# A minibinder against a Bacillales oxygenase

The binder covers a mixed surface on an oxygenase from Bacillales: a helix bearing a tryptophan among charged side chains, the loop after it, and neighboring strands beside an arginine-bearing loop. The 88-residue starting design meets this surface mainly through its fourth helix and C-terminal tail.

Target sequence: MQTDVNSNADILKAIMGSYPTGVTIITTEDVEGKPAGLTANSFVSVSLEPLLVLFCVDARAGSLKAFRQAGRFAVHILAEDQNEVCWRFSSREPNKFDDVEWSWSERRLPILPQSLGLMECQTVQTVEAGDHTIFIGEVVHIEKTDKNPLLYFRRKVGSIPPNWFE

Starting binder: HMTEEERERAEELAELAEELGELVEKYSAEEIAESISEEEGDEDFDLDEAREFVREFLRAAAELGLPEVRAVAYQILAVLEGGDLLNQ

This is the structural model for those sequences.
Amino acid sequence: MQTDVNSNADILKAIMGSYPTGVTIITTEDVEGKPAGLTANSFVSVSLEPLLVLFCVDARAGSLKAFRQAGRFAVHILAEDQNEVCWRFSSREPNKFDDVEWSWSERRLPILPQSLGLMECQTVQTVEAGDHTIFIGEVVHIEKTDKNPLLYFRRKVGSIPPNWFE
Amino acid sequence: HMTEEERERAEELAELAEELGELVEKYSAEEIAESISEEEGDEDFDLDEAREFVREFLRAAAELGLPEVRAVAYQILAVLEGGDLLNQ
């Protein structure tokens, strides 16, 4: 029927695409003990006491069951040079972890190297919200580096414009 | 070390990646599939066929060690699968 241009969902996506964000990769352990993960820009800081963050997962995402069952997740804030892993973890390809460097943390969460920030979280609440599930987690381990972020804007990723540093 | 044949193939993949990369910034999954069809010359690809074409492109880029081309291939696959970062 209607294919695209004037639906309210398409308008929402157009508006939100012009709302620039950073980019995250969020990982967990799946039901078979293997790494699972997805790229998201729905990440939000929620609270400082306790330290709470959230992200949203599409109900159709293959990793949704993993996030529910694990009860924990790791958030990676991507650095400006991480465009390939950004798009790799946006896809539904089954072998995302096969050709990337990663390791298990002490909390048994998959850790990707070289991000500008890492937050390992315990899930404290999930909320069903339309076609997505909101995962709210308490931060139990946190690390930061001094790197510039990968930015998302209108279906493209890139760096902070150089003139911001002048 | 790449053979001459591998080098020519890498150049072809890089050119295709540049063309397709420009499309993903502006166009719908259906429009991208249509553009892939036109680039191949003679068939109207549906979305499944476009995805398989891009998977072959991804495999070739991986075999030749072309990380920037792989990034574009993954980006196209994400768009052709009906999602993007906003829907994850």

All structures and binding effects here are computed predictions, and none is measured in a laboratory. Each step is compared with the baseline, the best design so far.

## 1. Y74Q, E81Q, D84A

For this variant, predicted binding strength shrinks sharply. In the baseline, binder Tyr74 lies against target Trp87, Arg88 and Glu93, binder Glu81 holds target Arg92, and binder Asp84 pairs with target Arg155. The variant has no reliable pose, so blaming the missing ring or salt bridge is only an inference.

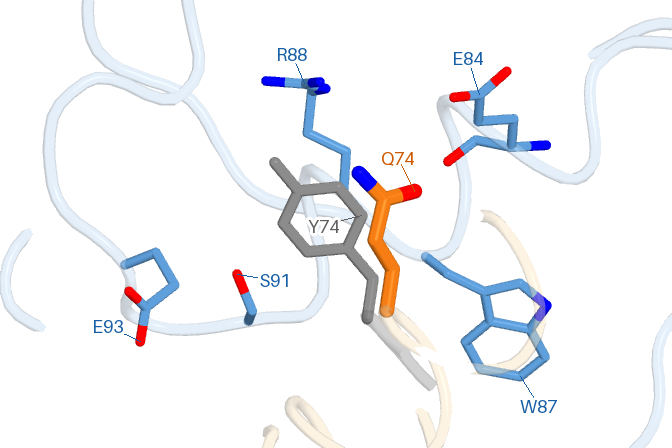
Y74Q beside target Trp87, Arg88 and Glu93, with the old side chain gray, the new one orange and target residues blue. The close-ups each come from a single predicted structure, whose polar contacts are dashed; a bond that most other predictions lack is treated as absent in the text.

## 2. V24I, R70L, Q75F

In brief, the prediction is much worse. Binder Leu70 cannot keep arginine's salt bridge to target Glu84, and binder Phe75 lacks the amide that bonds to the target Arg155 backbone. Either loss could matter, but the binder's placement is uncertain.

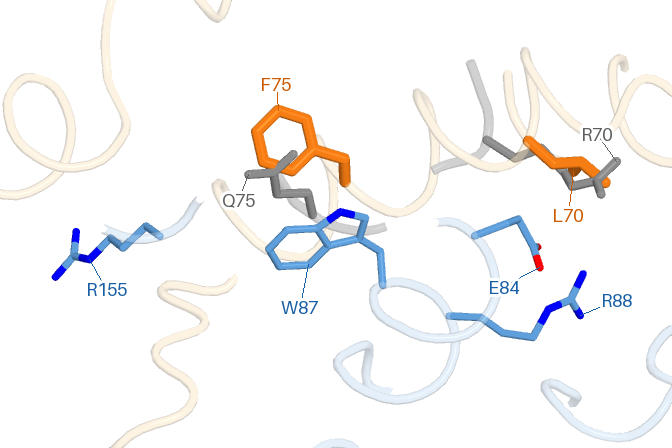
Q75F and R70L with target Glu84, Trp87, Arg88 and Arg155.

## 3. K26R, E68K, L77N

The direction of predicted binding is steeply downward, and no dependable complex emerges. Binder Lys26 and Glu68 make little or no target contact in the baseline. Suspicion therefore falls on replacing binder Leu77, which rests against target Glu93, with polar asparagine.

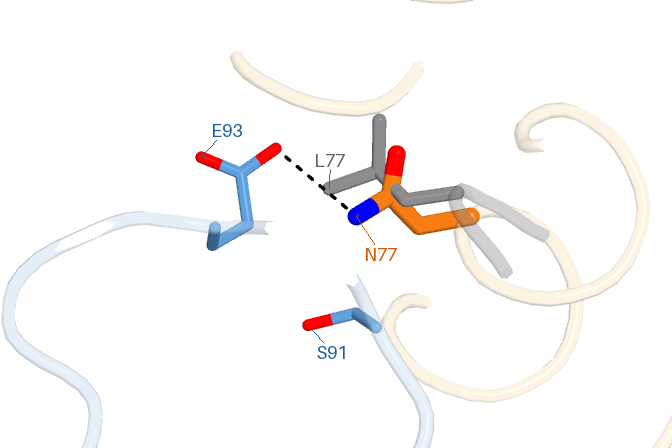
L77N near target Ser91 and Glu93.

## 4. R55T, A71V, L77M

As modelled, this variant may well bind far less tightly than the baseline. Threonine cannot reproduce binder Arg55's salt bridge to target Glu93, and branched valine may fit poorly where binder Ala71 meets target Glu84. Without a trustworthy pose, both explanations remain tentative.

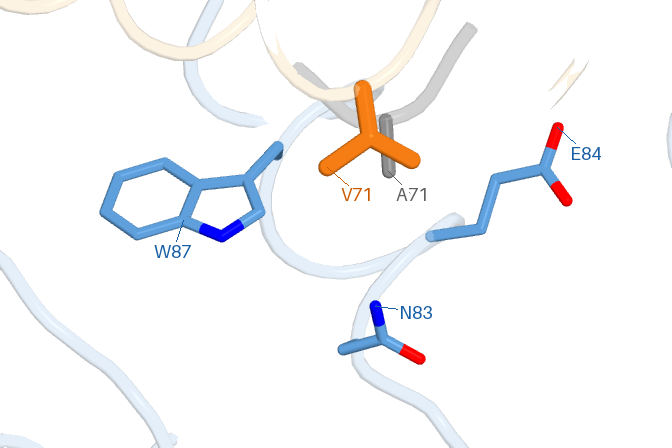
A71V beside target Asn83, Glu84 and Trp87.

## 5. V24I, E68L, Q75E

The computed verdict is strongly destabilizing for binding, with the pose again unresolved. Unlike binder Gln75, glutamate has no side-chain hydrogen to donate to the target Arg155 backbone. This variant also shares V24I with step 2, so that mutation remains a suspect.

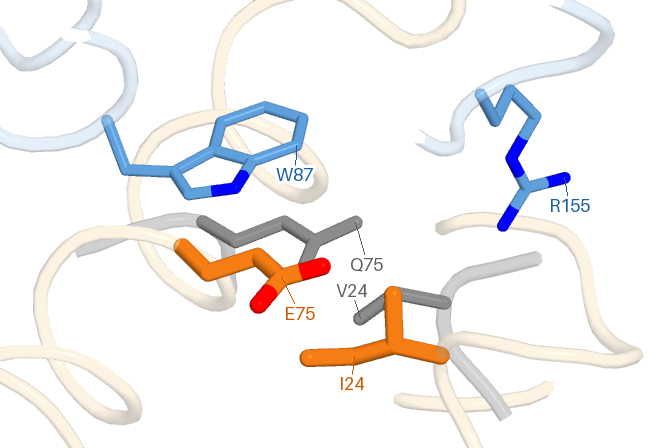
Q75E and V24I with target Trp87 and Arg155.

## 6. A71S, Y74W, L85V

Think of these mutations as a predicted upgrade to binding. Binder Ser71 adds a hydrogen bond to target Asn83. Binder Trp74 gives up tyrosine's hydrogen bond to target Arg88, but its broader ring keeps the old packing and extends it to target Glu84 and Ser91. Binder Val85 trades target Val23 for Asn41, while binder Asp84 gains a hydrogen bond to target Tyr152.

Wider packing and new polar contacts plausibly share the credit. All three mutations enter the baseline.

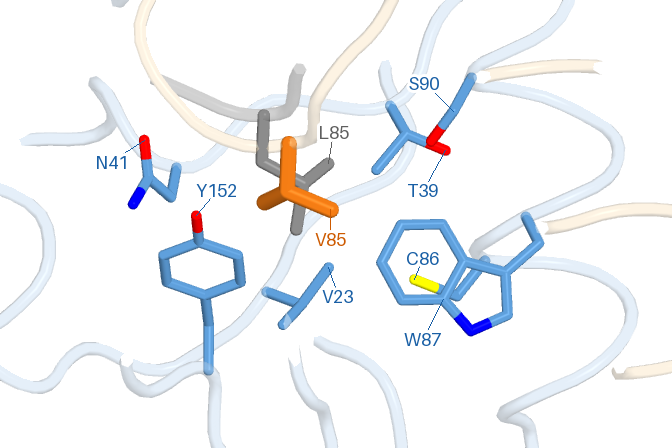
L85V among target Val23, Thr39, Asn41, Trp87 and Tyr152.

## 7. R55E, Q75H, V79K

With these mutations, expected binding strength shrinks. Binder Glu55 turns a salt bridge with target Glu93 into a meeting of like charges, and binder Lys79 brings positive charge near target Arg155. That arginine also loses its hydrogen bonds with binder positions 24, 27 and 75. Repulsion is a likely cause.

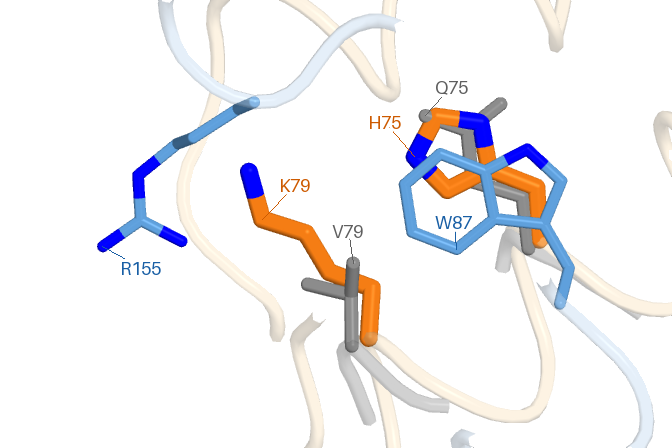
Q75H and V79K near target Trp87 and Arg155.

## 8. E25L, R55Q, E81H

In a word, the prediction is worse. Binder Leu25 still touches target Lys156. Binder Gln55 and His81 both hydrogen-bond to target Glu93, but the salt bridge to it disappears, as do position 81's contacts with target Ser91 and the Arg92 backbone. The new bonds apparently do not compensate.

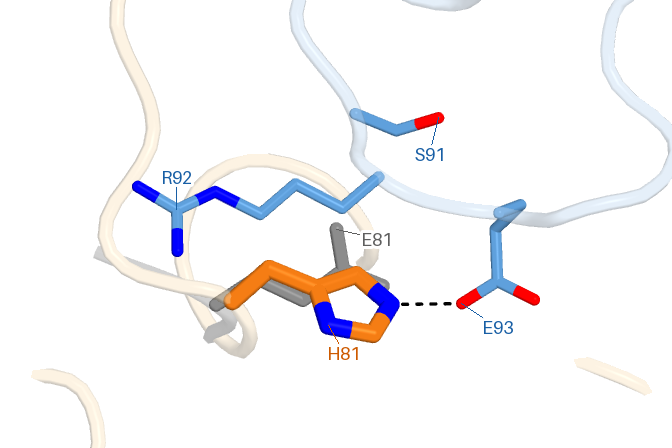
E81H beside target Ser91, Arg92 and Glu93.

## 9. R55Q, E81L, V85I

Predicted binding moves in no clear direction, and the baseline stays. Binder Gln55 hydrogen-bonds to target Glu93 and Asn95, while binder Arg51 takes over the salt bridge. Binder Ile85 additionally reaches target Ala40, but binder positions 75 and 81 lose their bonds to the target backbone. Gains and losses seem to cancel.

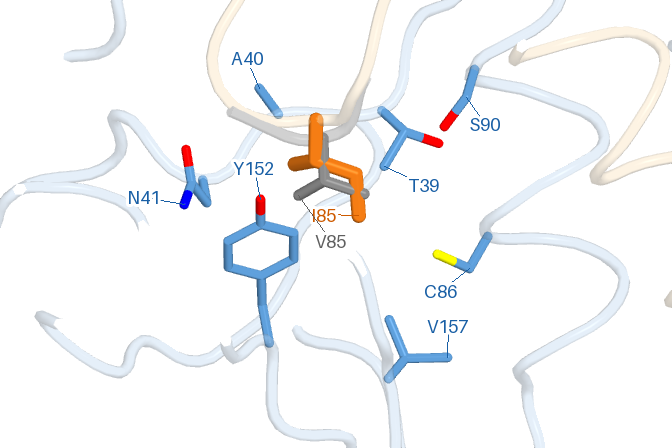
V85I among target Thr39, Ala40, Asn41 and Tyr152.

## 10. K26S, P67M, L77F

This variant is expected to bind far less tightly than the baseline. Binder positions 26 and 67 only graze the target before and after, and binder Phe77 rests on target Glu93 as leucine does. The contacts do not explain the drop.

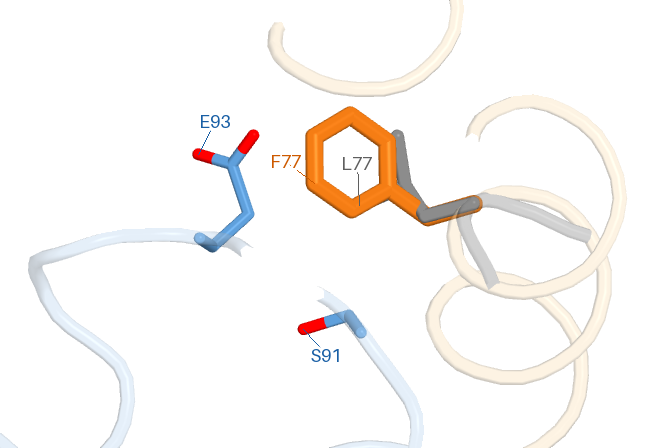
L77F near target Ser91 and Glu93.

## 11. R70A, L86R, Q88L

The modelled verdict is destabilizing for binding. Binder Ala70 forfeits the salt bridge to target Glu84, and binder Arg86 keeps target Tyr152 but loses leucine's packing against Lys13 and Met16. Binder Leu88 finds target Leu12 and the tail gains backbone bonds to target Asn41, seemingly too little in return.

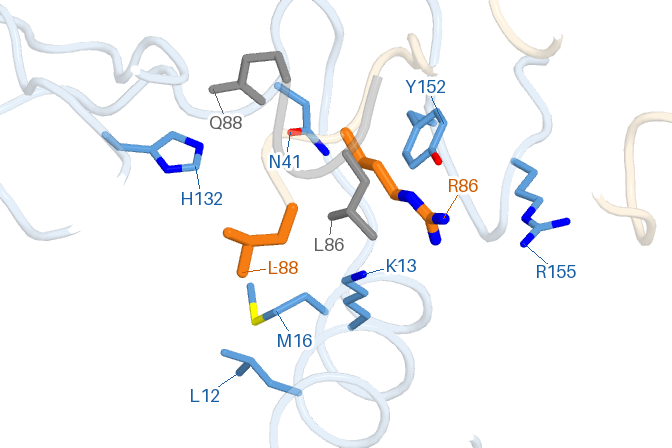
Q88L and L86R near target Leu12, Lys13, Met16 and Tyr152, with the old binder laid onto the new pose.

## 12. E25Y, V85T, Q88F

Consider this set a predicted downgrade. Binder Tyr25 adds packing against target Arg155, but polar Thr85 in the binder loses valine's close fit against target Thr39, Asn41, Trp87 and Tyr152. Binder Phe88 reaches target Met16, while binder Leu86 leaves it for target Thr39 and Asn41. The rearranged tail may be less well seated.

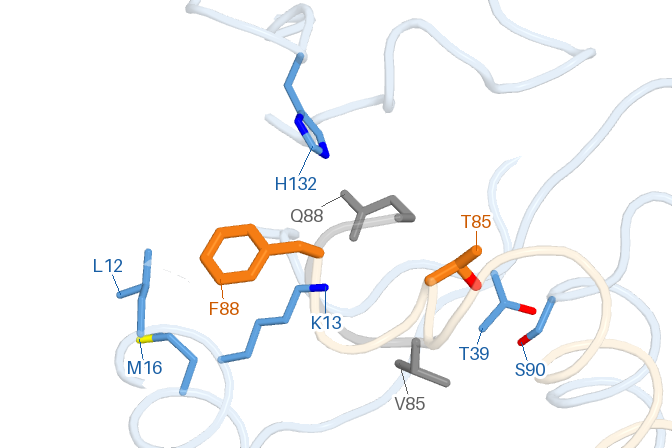
Q88F and V85T near target Met16, Thr39 and Ser90, with the old binder overlaid on the new pose.

## 13. L77I, D84E, L86E

For this variant, computed binding strength falls. Binder Ile77 keeps contact with target Glu93, but the longer glutamate at binder position 84 loses the hydrogen bond to target Tyr152. Binder Glu86 abandons leucine's packing for a salt bridge with target Arg155. Together with step 11, this suggests that position 86 prefers a nonpolar side chain to either charge.

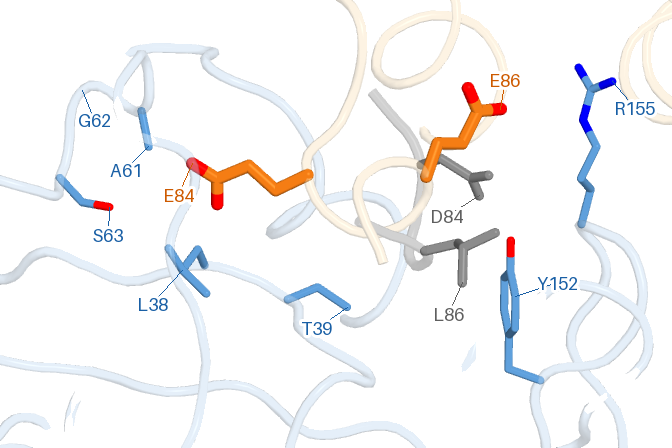
L86E and D84E with target Leu38, Thr39, Tyr152 and Arg155.

## 14. W74F, L77I, V85L

Summed up, the prediction is far worse. The binder's smaller Phe74 no longer reaches target Glu84 or Ser91, its Leu85 merely brushes target Asn41 and Tyr152, and its Asp84 loses the bond to that tyrosine. Binder Ile77 still meets target Glu93. Reduced packing probably contributes, though isoleucine also suits a helix less well than leucine.

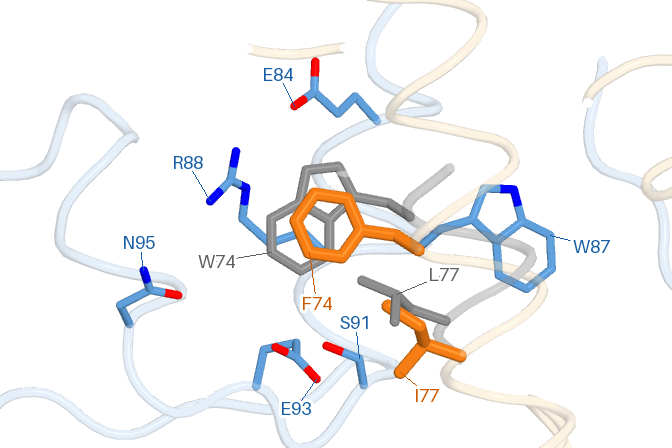
W74F and L77I with target Glu84, Trp87, Arg88, Ser91 and Glu93.

## 15. Q75H, E81Q, Q88N

The direction of predicted binding is upward. Binder Gln81 keeps its hold on target Arg92 and replaces a like-charge encounter with target Glu93 by a hydrogen bond. Binder Asn88 bonds to the backbones of target Thr39 and Asp58, which glutamine only skims. Binder His75 stays against target Trp87 but loses the Arg155 backbone bond.

Charge relief and a better anchored tail may both help. All three mutations are carried forward.

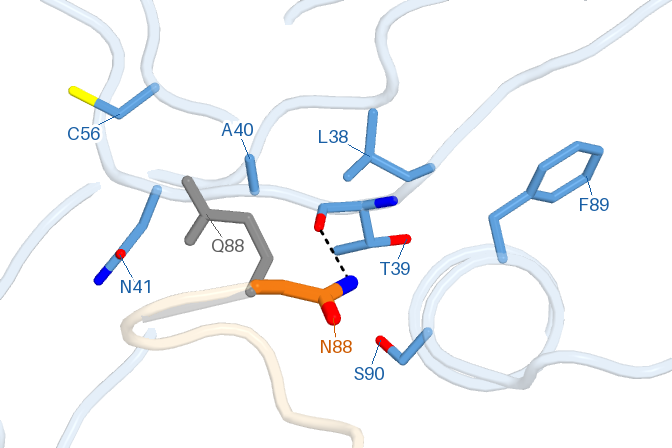
Q88N among target Leu38, Thr39, Ala40 and Cys56.

## What this target wants

The best design combines A71S, Y74W, Q75H, E81Q, L85V and Q88N. It has a confidently modelled interface and is predicted to bind far better than the starting design.

Final binder: HMTEEERERAEELAELAEELGELVEKYSAEEIAESISEEEGDEDFDLDEAREFVREFLRAAAELGLPEVRSVAWHILAVLQGGDVLNN

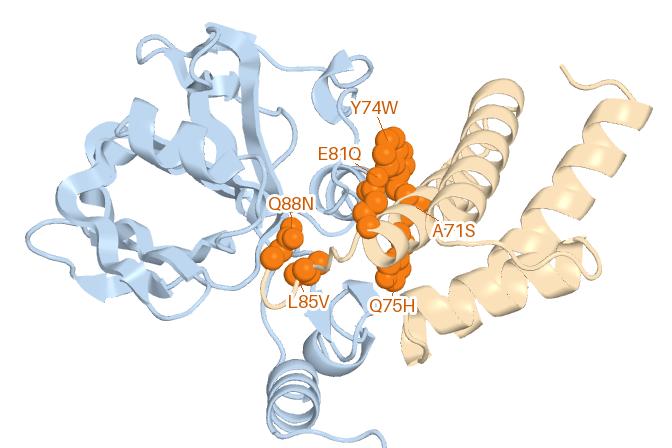
The final complex, with the target pale blue, the binder pale orange and side chains that differ from the start as orange spheres.

Because mutations come in groups, preferences at single positions are inferred. On the binder's fourth helix, the predictions favor a broad tryptophan at 74 across target Trp87 and Arg88, a small hydrogen-bonding residue at 71, leucine at 77 and a neutral amide at 81. Position 75 accepts histidine or glutamine. Binder Arg55 and Arg70 complement target Glu93 and Glu84.

In the binder's tail, the predictions favor aspartate at 84, valine or perhaps isoleucine at 85, leucine at 86 and asparagine at 88. They disfavor shrinking the ring at 74, making 85 polar, charging 86, and placing like charges beside target Glu93 or Arg155.